Q: What is the target?

A: It is a thioesterase domain-containing protein from Nitrobacteraceae, possibly just one domain of it. The site spans helices, strands and loops, mixing hydrophobic side chains, exposed backbone and charged residues.

Q: Here is the target sequence: MTGLSEARADVPPGAQLLGREWLGFDGEVTSIRFEAKPSFTNRHGTIQGGFLAAMLDSATGLGALAALPATQTVITKTLATRFLKPARTGPITAKAKVLSQTGRDMIVEADLIDAENVTVATATAELRILDKR

The starting binder is this nanobody, numbered sequentially along its chain: EVQLVESGGGLVQPGRSLTLSCAASGFTVEFYVMGWYRQAPGKQRELVAAIRVQNPYYADSVKGRFTISRDNAKNSIYLQMNSLRPEDTALYYCAAEPLEPIGEYEYWGQGTQVTVSS

Structure prediction before any mutation:
Amino acid sequence: MTGLSEARADVPPGAQLLGREWLGFDGEVTSIRFEAKPSFTNRHGTIQGGFLAAMLDSATGLGALAALPATQTVITKTLATRFLKPARTGPITAKAKVLSQTGRDMIVEADLIDAENVTVATATAELRILDKR
Amino acid sequence: EVQLVESGGGLVQPGRSLTLSCAASGFTVEFYVMGWYRQAPGKQRELVAAIRVQNPYYADSVKGRFTISRDNAKNSIYLQMNSLRPEDTALYYCAAEPLEPIGEYEYWGQGTQVTVSS
Repeated sequence: MTGLSEARADVPPGAQLLGREWLGFDGEVTSIRFEAKPSFTNRHGTIQGGFLAAMLDSATGLGALAALPATQTVITKTLATRFLKPARTGPITAKAKVLSQTGRDMIVEADLIDAENVTVATATAELRILDKR
Repeated sequence: EVQLVESGGGLVQPGRSLTLSCAASGFTVEFYVMGWYRQAPGKQRELVAAIRVQNPYYADSVKGRFTISRDNAKNSIYLQMNSLRPEDTALYYCAAEPLEPIGEYEYWGQGTQVTVSS
């Protein structure tokens, strides 16, 4: 595994389980890598949708945070997912971007892309912006 | 092992400038909320500046005088302090908080002393 996560020691347990690694932000799109582990598979070797949904939840949240001032945070109100193609073990790249912000509400979308550059799942999240304390 | 190492503090006269540096190891600064805090004797530690991804934040007391920046290639952040005042005298800390969970800063440096006096 070449996912060098210098943040692993301080990554939340759920993100650590998913092998989450920040790849960057280009001003619009947040890129994140996840590791789809064999323990996530069903009997047929495809990744169960719940783990893909967890990746999408993490990606949309981080996408929102990347677009906000350091004094703000978010909570997820809804996560609507679509599972498009079977996903296999290995690296999964998430691409997230903010679609809109109205007041304290954000809409963020994310795609999960497998090692063969196939989009396997998508989500749209509605998040609420909060001031950090 | 995570480390934050500050440098660049010193004794300077009012009106002069200093640049503080914070070199990070054990994590990638781009993936964190990075901040500068300061603590004067007898006072509470206060946030001076922070940067998340590309969005800087400054306390009102330093806006226009201080600039935070990040160099991802050197895995470092900087605080450019211009027009220094005696009130800026403090121990300055580099701090890091993961993008999530949201809360208090998780990693702290040892601090570098800035003293502004005639």

How are its mutants compared?

A: Each is set against the current lead, the best design so far. The structures, and every verdict on whether binding strengthens, weakens or holds, are computed rather than measured.

Q: What do Y32F and R52W do to the starting design?

A: Predicted affinity falls. Originally, Tyr32 in the binder's CDR1 hydrogen-bonds to target Asp10, and Arg52 in CDR2 to the target backbone at Leu65, Pro69 and Gln72. Losing the hydroxyl and guanidinium groups plausibly costs those bonds, but the mutant cannot be placed reliably.

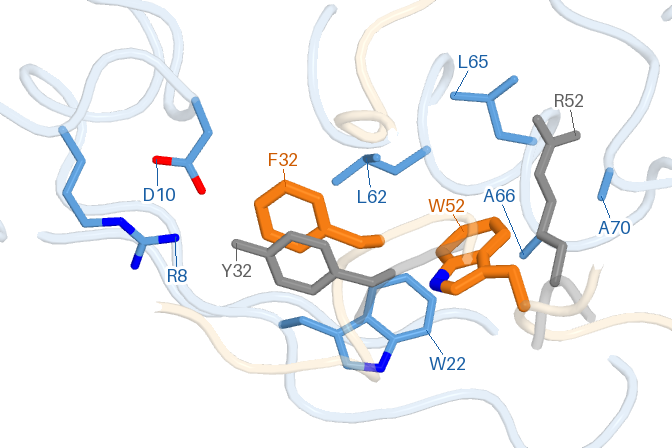
Binder R52W and Y32F, with old side chains gray, new ones orange and target residues, including Asp10, Trp22 and Leu65, blue. Throughout, dashed lines are the polar contacts of just the one model drawn; the text goes by what most predictions agree on, which may be fewer bonds.

Q: How about N55V, P101S and E106K?

A: This mutant is predicted to bind far better and becomes the current lead. In CDR2, Asn55 hydrogen-bonds to the target backbone at Ala66 and Leu68, whereas Val55 rests against target Ala67, Leu68 and Pro69, a nonpolar patch suited to valine. In CDR3, Ser101 grazes target Lys132, and Lys106, without a lasting contact itself, removes a negative charge beside target Asp10. Binder Thr28 also gains a backbone bond with target Ser5. No single substitution can take the credit.

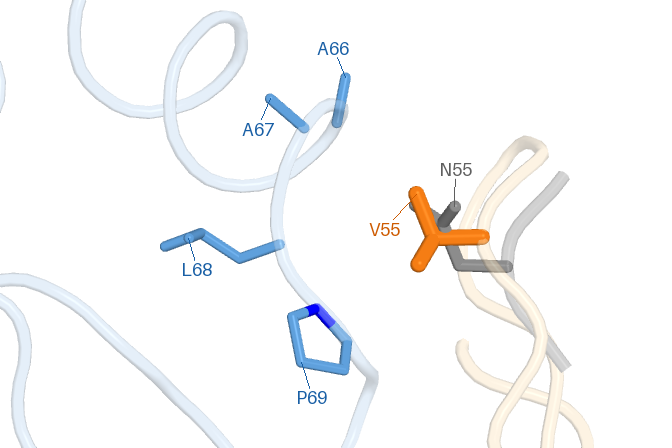
Binder N55V with target Ala66, Ala67, Leu68 and Pro69.

Q: And R52D alone?

A: It scores far below the current lead. No reliable pose emerges, but short, negative aspartate cannot donate arginine's hydrogen bonds to the backbone of target Pro69 and Gln72. That apparently outweighs removing a positive charge near target Lys132.

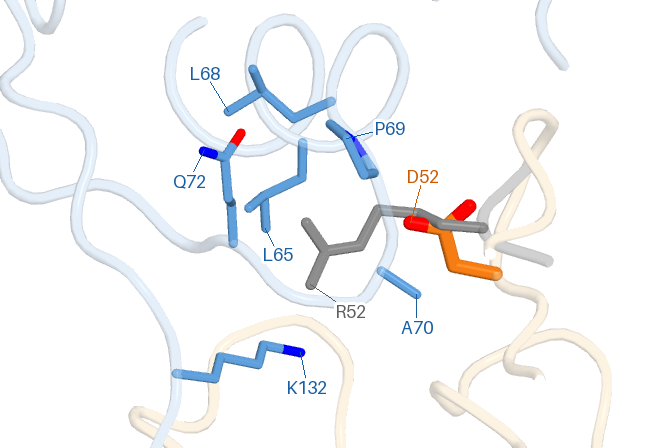
Binder R52D with target Leu65, Pro69, Gln72 and Lys132.

Q: What happens with G26T, R52Y and I102T?

A: The mutant underperforms in silico. Tyr52 lies against target Leu65 and Ala66 but lacks arginine's bonds to the backbone, a likely cost. Binder positions 26 and 102 only skim the target, before and after.

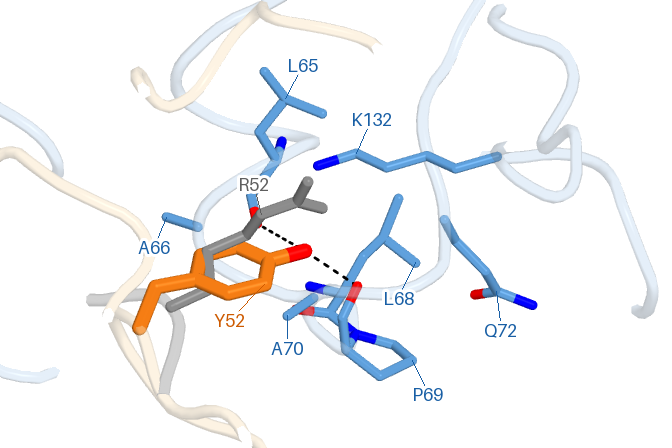
Binder R52Y with target Leu65, Ala66, Pro69 and Gln72.

Q: What does V33I do?

A: Predicted affinity rises, and Ile33 joins the current lead. This CDR1 position touches target Ala70 with either side chain. The extra carbon may improve the fit, though the contacts show no clear reason.

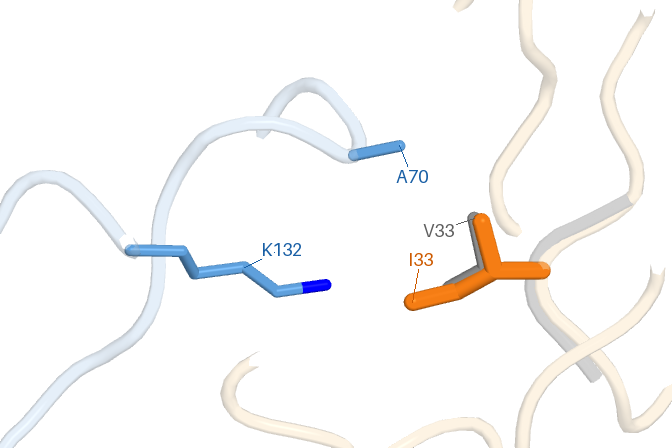
Binder V33I with target Ala70 and Lys132.

Q: How do V55N, S101P and I102F fare?

A: They are predicted to destabilize the complex greatly. Asn55 trades valine's nonpolar contacts for a bond to the backbone of target Ala66, and Pro101 loses serine's backbone hydrogen bond to target Lys132. Binder position 102 moves from target Thr73 to Val11, Pro12 and Pro13. Any of these changes could contribute.

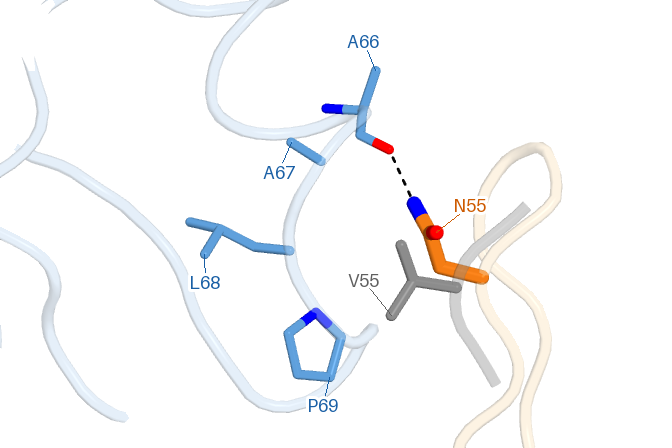
Binder V55N with target Ala66 through Pro69.

Q: What about V53A with L99I?

A: The pair outperforms the current lead in silico, and both are carried forward. Ala53 in CDR2 keeps valine's contacts with target Phe25 and Ala66 but releases Trp22, which CDR3 position 99 touches as either leucine or isoleucine. Binder Phe31 now reaches target Leu23 and Gly24, and binder Thr28 pairs backbones with target Leu4. A smaller residue at 53 may let CDR1 settle closer, though its effect is not isolated.

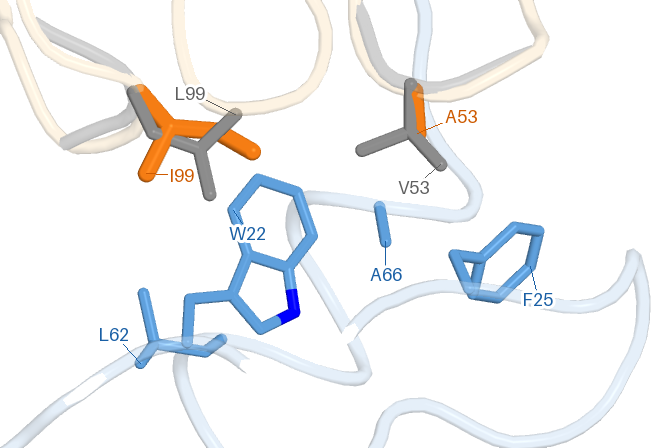
Binder V53A and L99I with target Trp22, Phe25, Leu62 and Ala66.

Q: And I33L with A53T?

A: Predicted affinity falls sharply. Leu33 contacts target Ala70, while Thr53 exchanges target Phe25 for Trp22 and hydrogen-bonds to the Ala66 backbone. Meanwhile, binder Thr28 loses its backbone pairing with target Leu4 and Ser5, so the new shapes may displace CDR1.

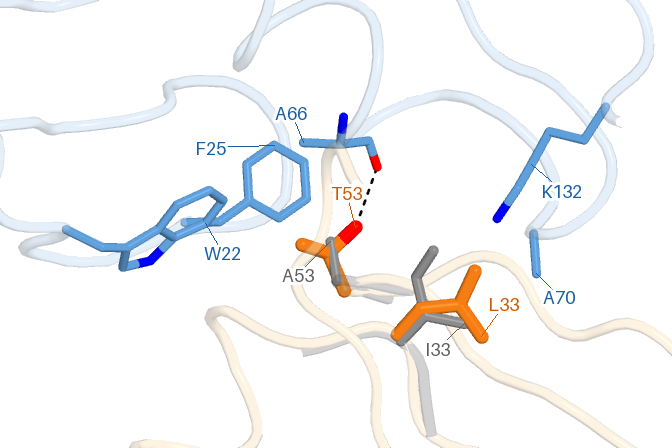
Binder A53T and I33L with target Trp22, Phe25, Ala66 and Ala70.

Q: What comes of A53V and S101P?

A: This mutant is predicted to bind much worse. Val53 regains target Trp22, but binder Phe31 leaves target Leu23 and Gly24, and binder Gln54 loses its bond to the backbone of target Phe25. Pro101 again lacks the bond to target Lys132, perhaps because proline constrains the loop and has no backbone NH.

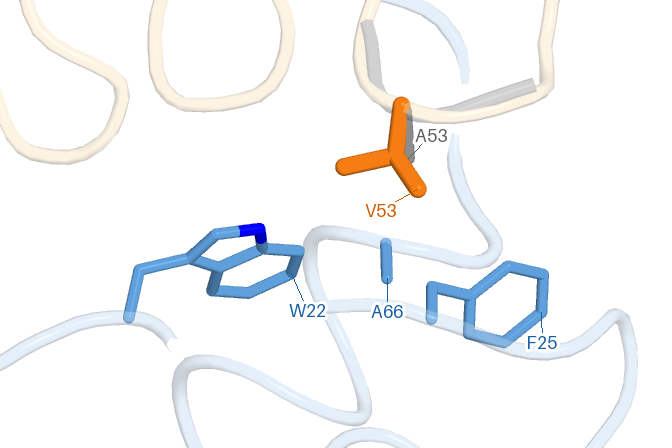
Binder A53V with target Trp22, Phe25 and Ala66.

Q: How does R52M with Y57L compare?

A: It scores far lower, and the binder shifts position. Met52 touches target Trp22 and cannot reproduce arginine's backbone bonds. In CDR2, Tyr57 leans on target Thr71, whereas Leu57 merely brushes target Ala70.

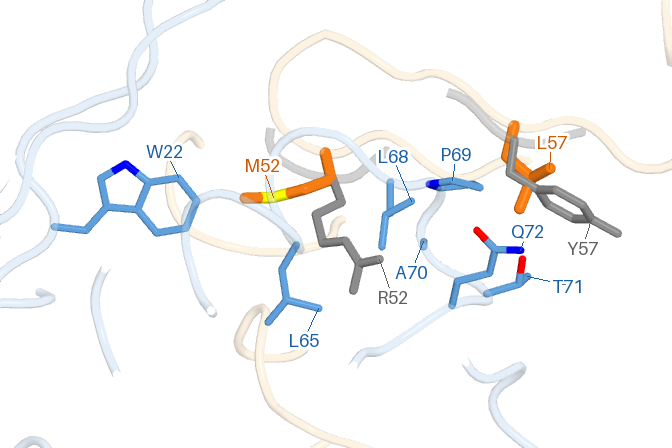
Binder R52M and Y57L with target Trp22, Leu65, Ala70 and Thr71.

Q: What about I102V and Y107A?

A: Together they lower predicted affinity. Val102 preserves the contact with target Thr73, but Ala107 in CDR3 gives up tyrosine's hydrogen bond and packing with target Asp10, probably the costlier change. Binder Thr28 also loses its backbone pairing.

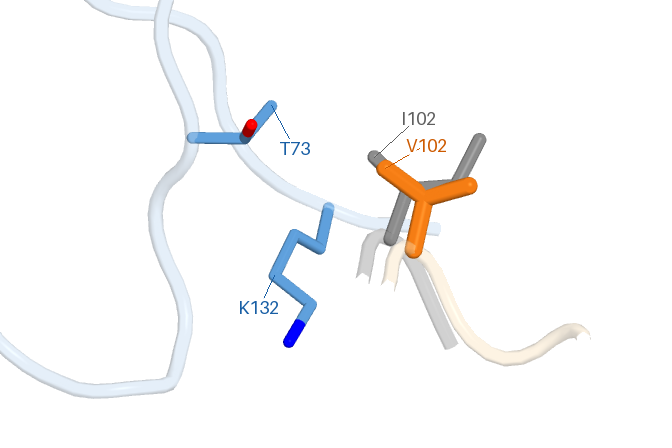
Binder I102V with target Thr73 and Lys132.

Q: And I33T, V55N and I102F?

A: The mutant underperforms by a wide margin in silico. Binder position 33 stays peripheral, and Phe102 keeps target Thr73 while adding Ile75. Asn55 bonds to the target backbone but abandons Ala67 and Pro69, and binder Ser101 loses its bond to target Lys132. A new salt bridge from binder Lys106 to target Asp10 apparently cannot compensate.

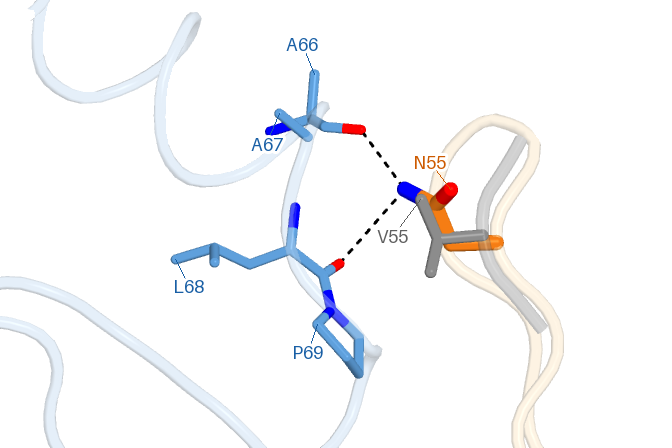
Binder V55N with target Ala66, Ala67, Leu68 and Pro69.

Q: What do P98M and G103V do?

A: These CDR3 substitutions are predicted to destabilize the complex severely. Met98 still touches target Asp10, and Val103 loses only glycine's faint contact with target Lys132. Those contacts explain little. Replacing proline and glycine may reshape the loop, and binder Thr28 loses its backbone pairing too.

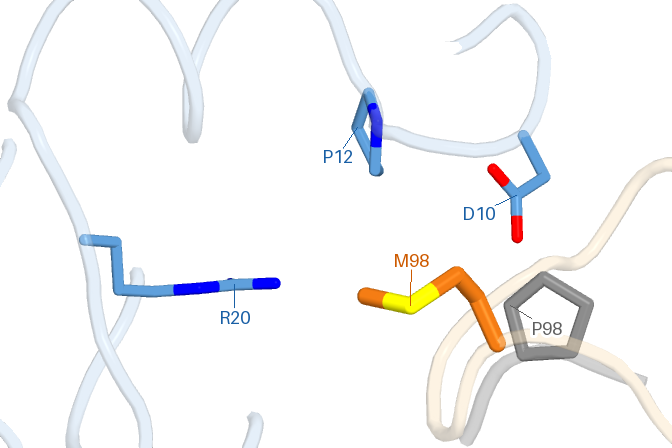
Binder P98M with target Asp10, Pro12 and Arg20.

Q: How about E30I, I33V and A53Y?

A: Predicted affinity drops steeply. Ile30 in CDR1 meets target Trp22, where glutamate only skims target Gly24 and Phe25, and Val33 grazes target Ala70. Tyr53 hydrogen-bonds to target Trp22 and adds packing, but leaves Phe25. Binder Thr28 comes unpaired, consistent with crowding at position 53.

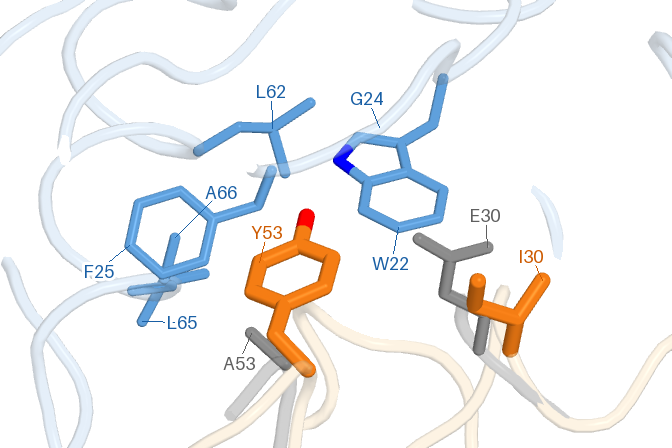
Binder A53Y and E30I with target Trp22, Phe25, Leu65 and Ala66.

Q: What happens with F27L, Y32V and P56V?

A: The mutant scores below the current lead. Val32 loses tyrosine's hydrogen bonds to target Asp10 and the Ala7 backbone, along with its packing, which is the likeliest cause. Binder position 27 remains marginal, and 56 has no lasting contact either way.

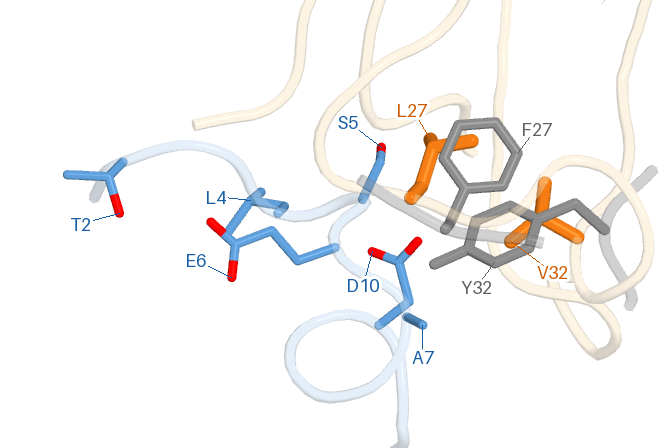
Binder Y32V and F27L with target Leu4, Ser5, Glu6, Ala7 and Asp10.

Q: Which design is best overall?

A: The one carrying V33I, V53A, N55V, L99I, P101S and E106K. It is predicted to bind far better than the start, with a confidently modelled interface.

Its sequence is: EVQLVESGGGLVQPGRSLTLSCAASGFTVEFYIMGWYRQAPGKQRELVAAIRAQVPYYADSVKGRFTISRDNAKNSIYLQMNSLRPEDTALYYCAAEPIESIGEYKYWGQGTQVTVSS

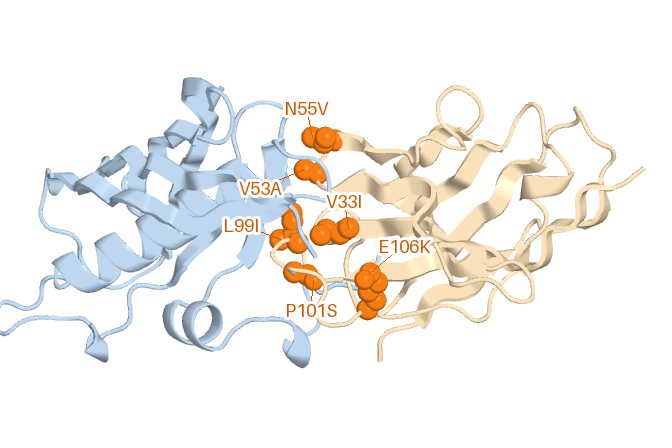
The final complex, with the target pale blue, the binder pale orange and substituted side chains as orange spheres.

Q: So what does this target want from a binder?

A: In CDR2, the predictions favor Arg52 donating hydrogen bonds to the target backbone at Leu65, Leu68, Pro69 and Gln72. Beside it they favor a small Ala53 against target Phe25 and Ala66, and a nonpolar Val55 on target Ala67 through Pro69.

In CDR1 and CDR3, they favor Ile33, hydrophobic Phe31 and Ile99 around target Trp22, and Tyr32 and Tyr107 bonding to target Asp10. The best model also pairs binder Thr28 with target Leu4 and Ser5, binder Glu100 with target Arg20, and binder Glu97 and Ser101 with target Lys132.

On the binder, the predictions disfavor replacing Arg52, enlarging Ala53, restoring Asn55 or Pro101, removing those tyrosines, and swapping out Pro98 and Gly103 together. Only R52D and V33I are assessed alone, so the other preferences are inferred from combined substitutions.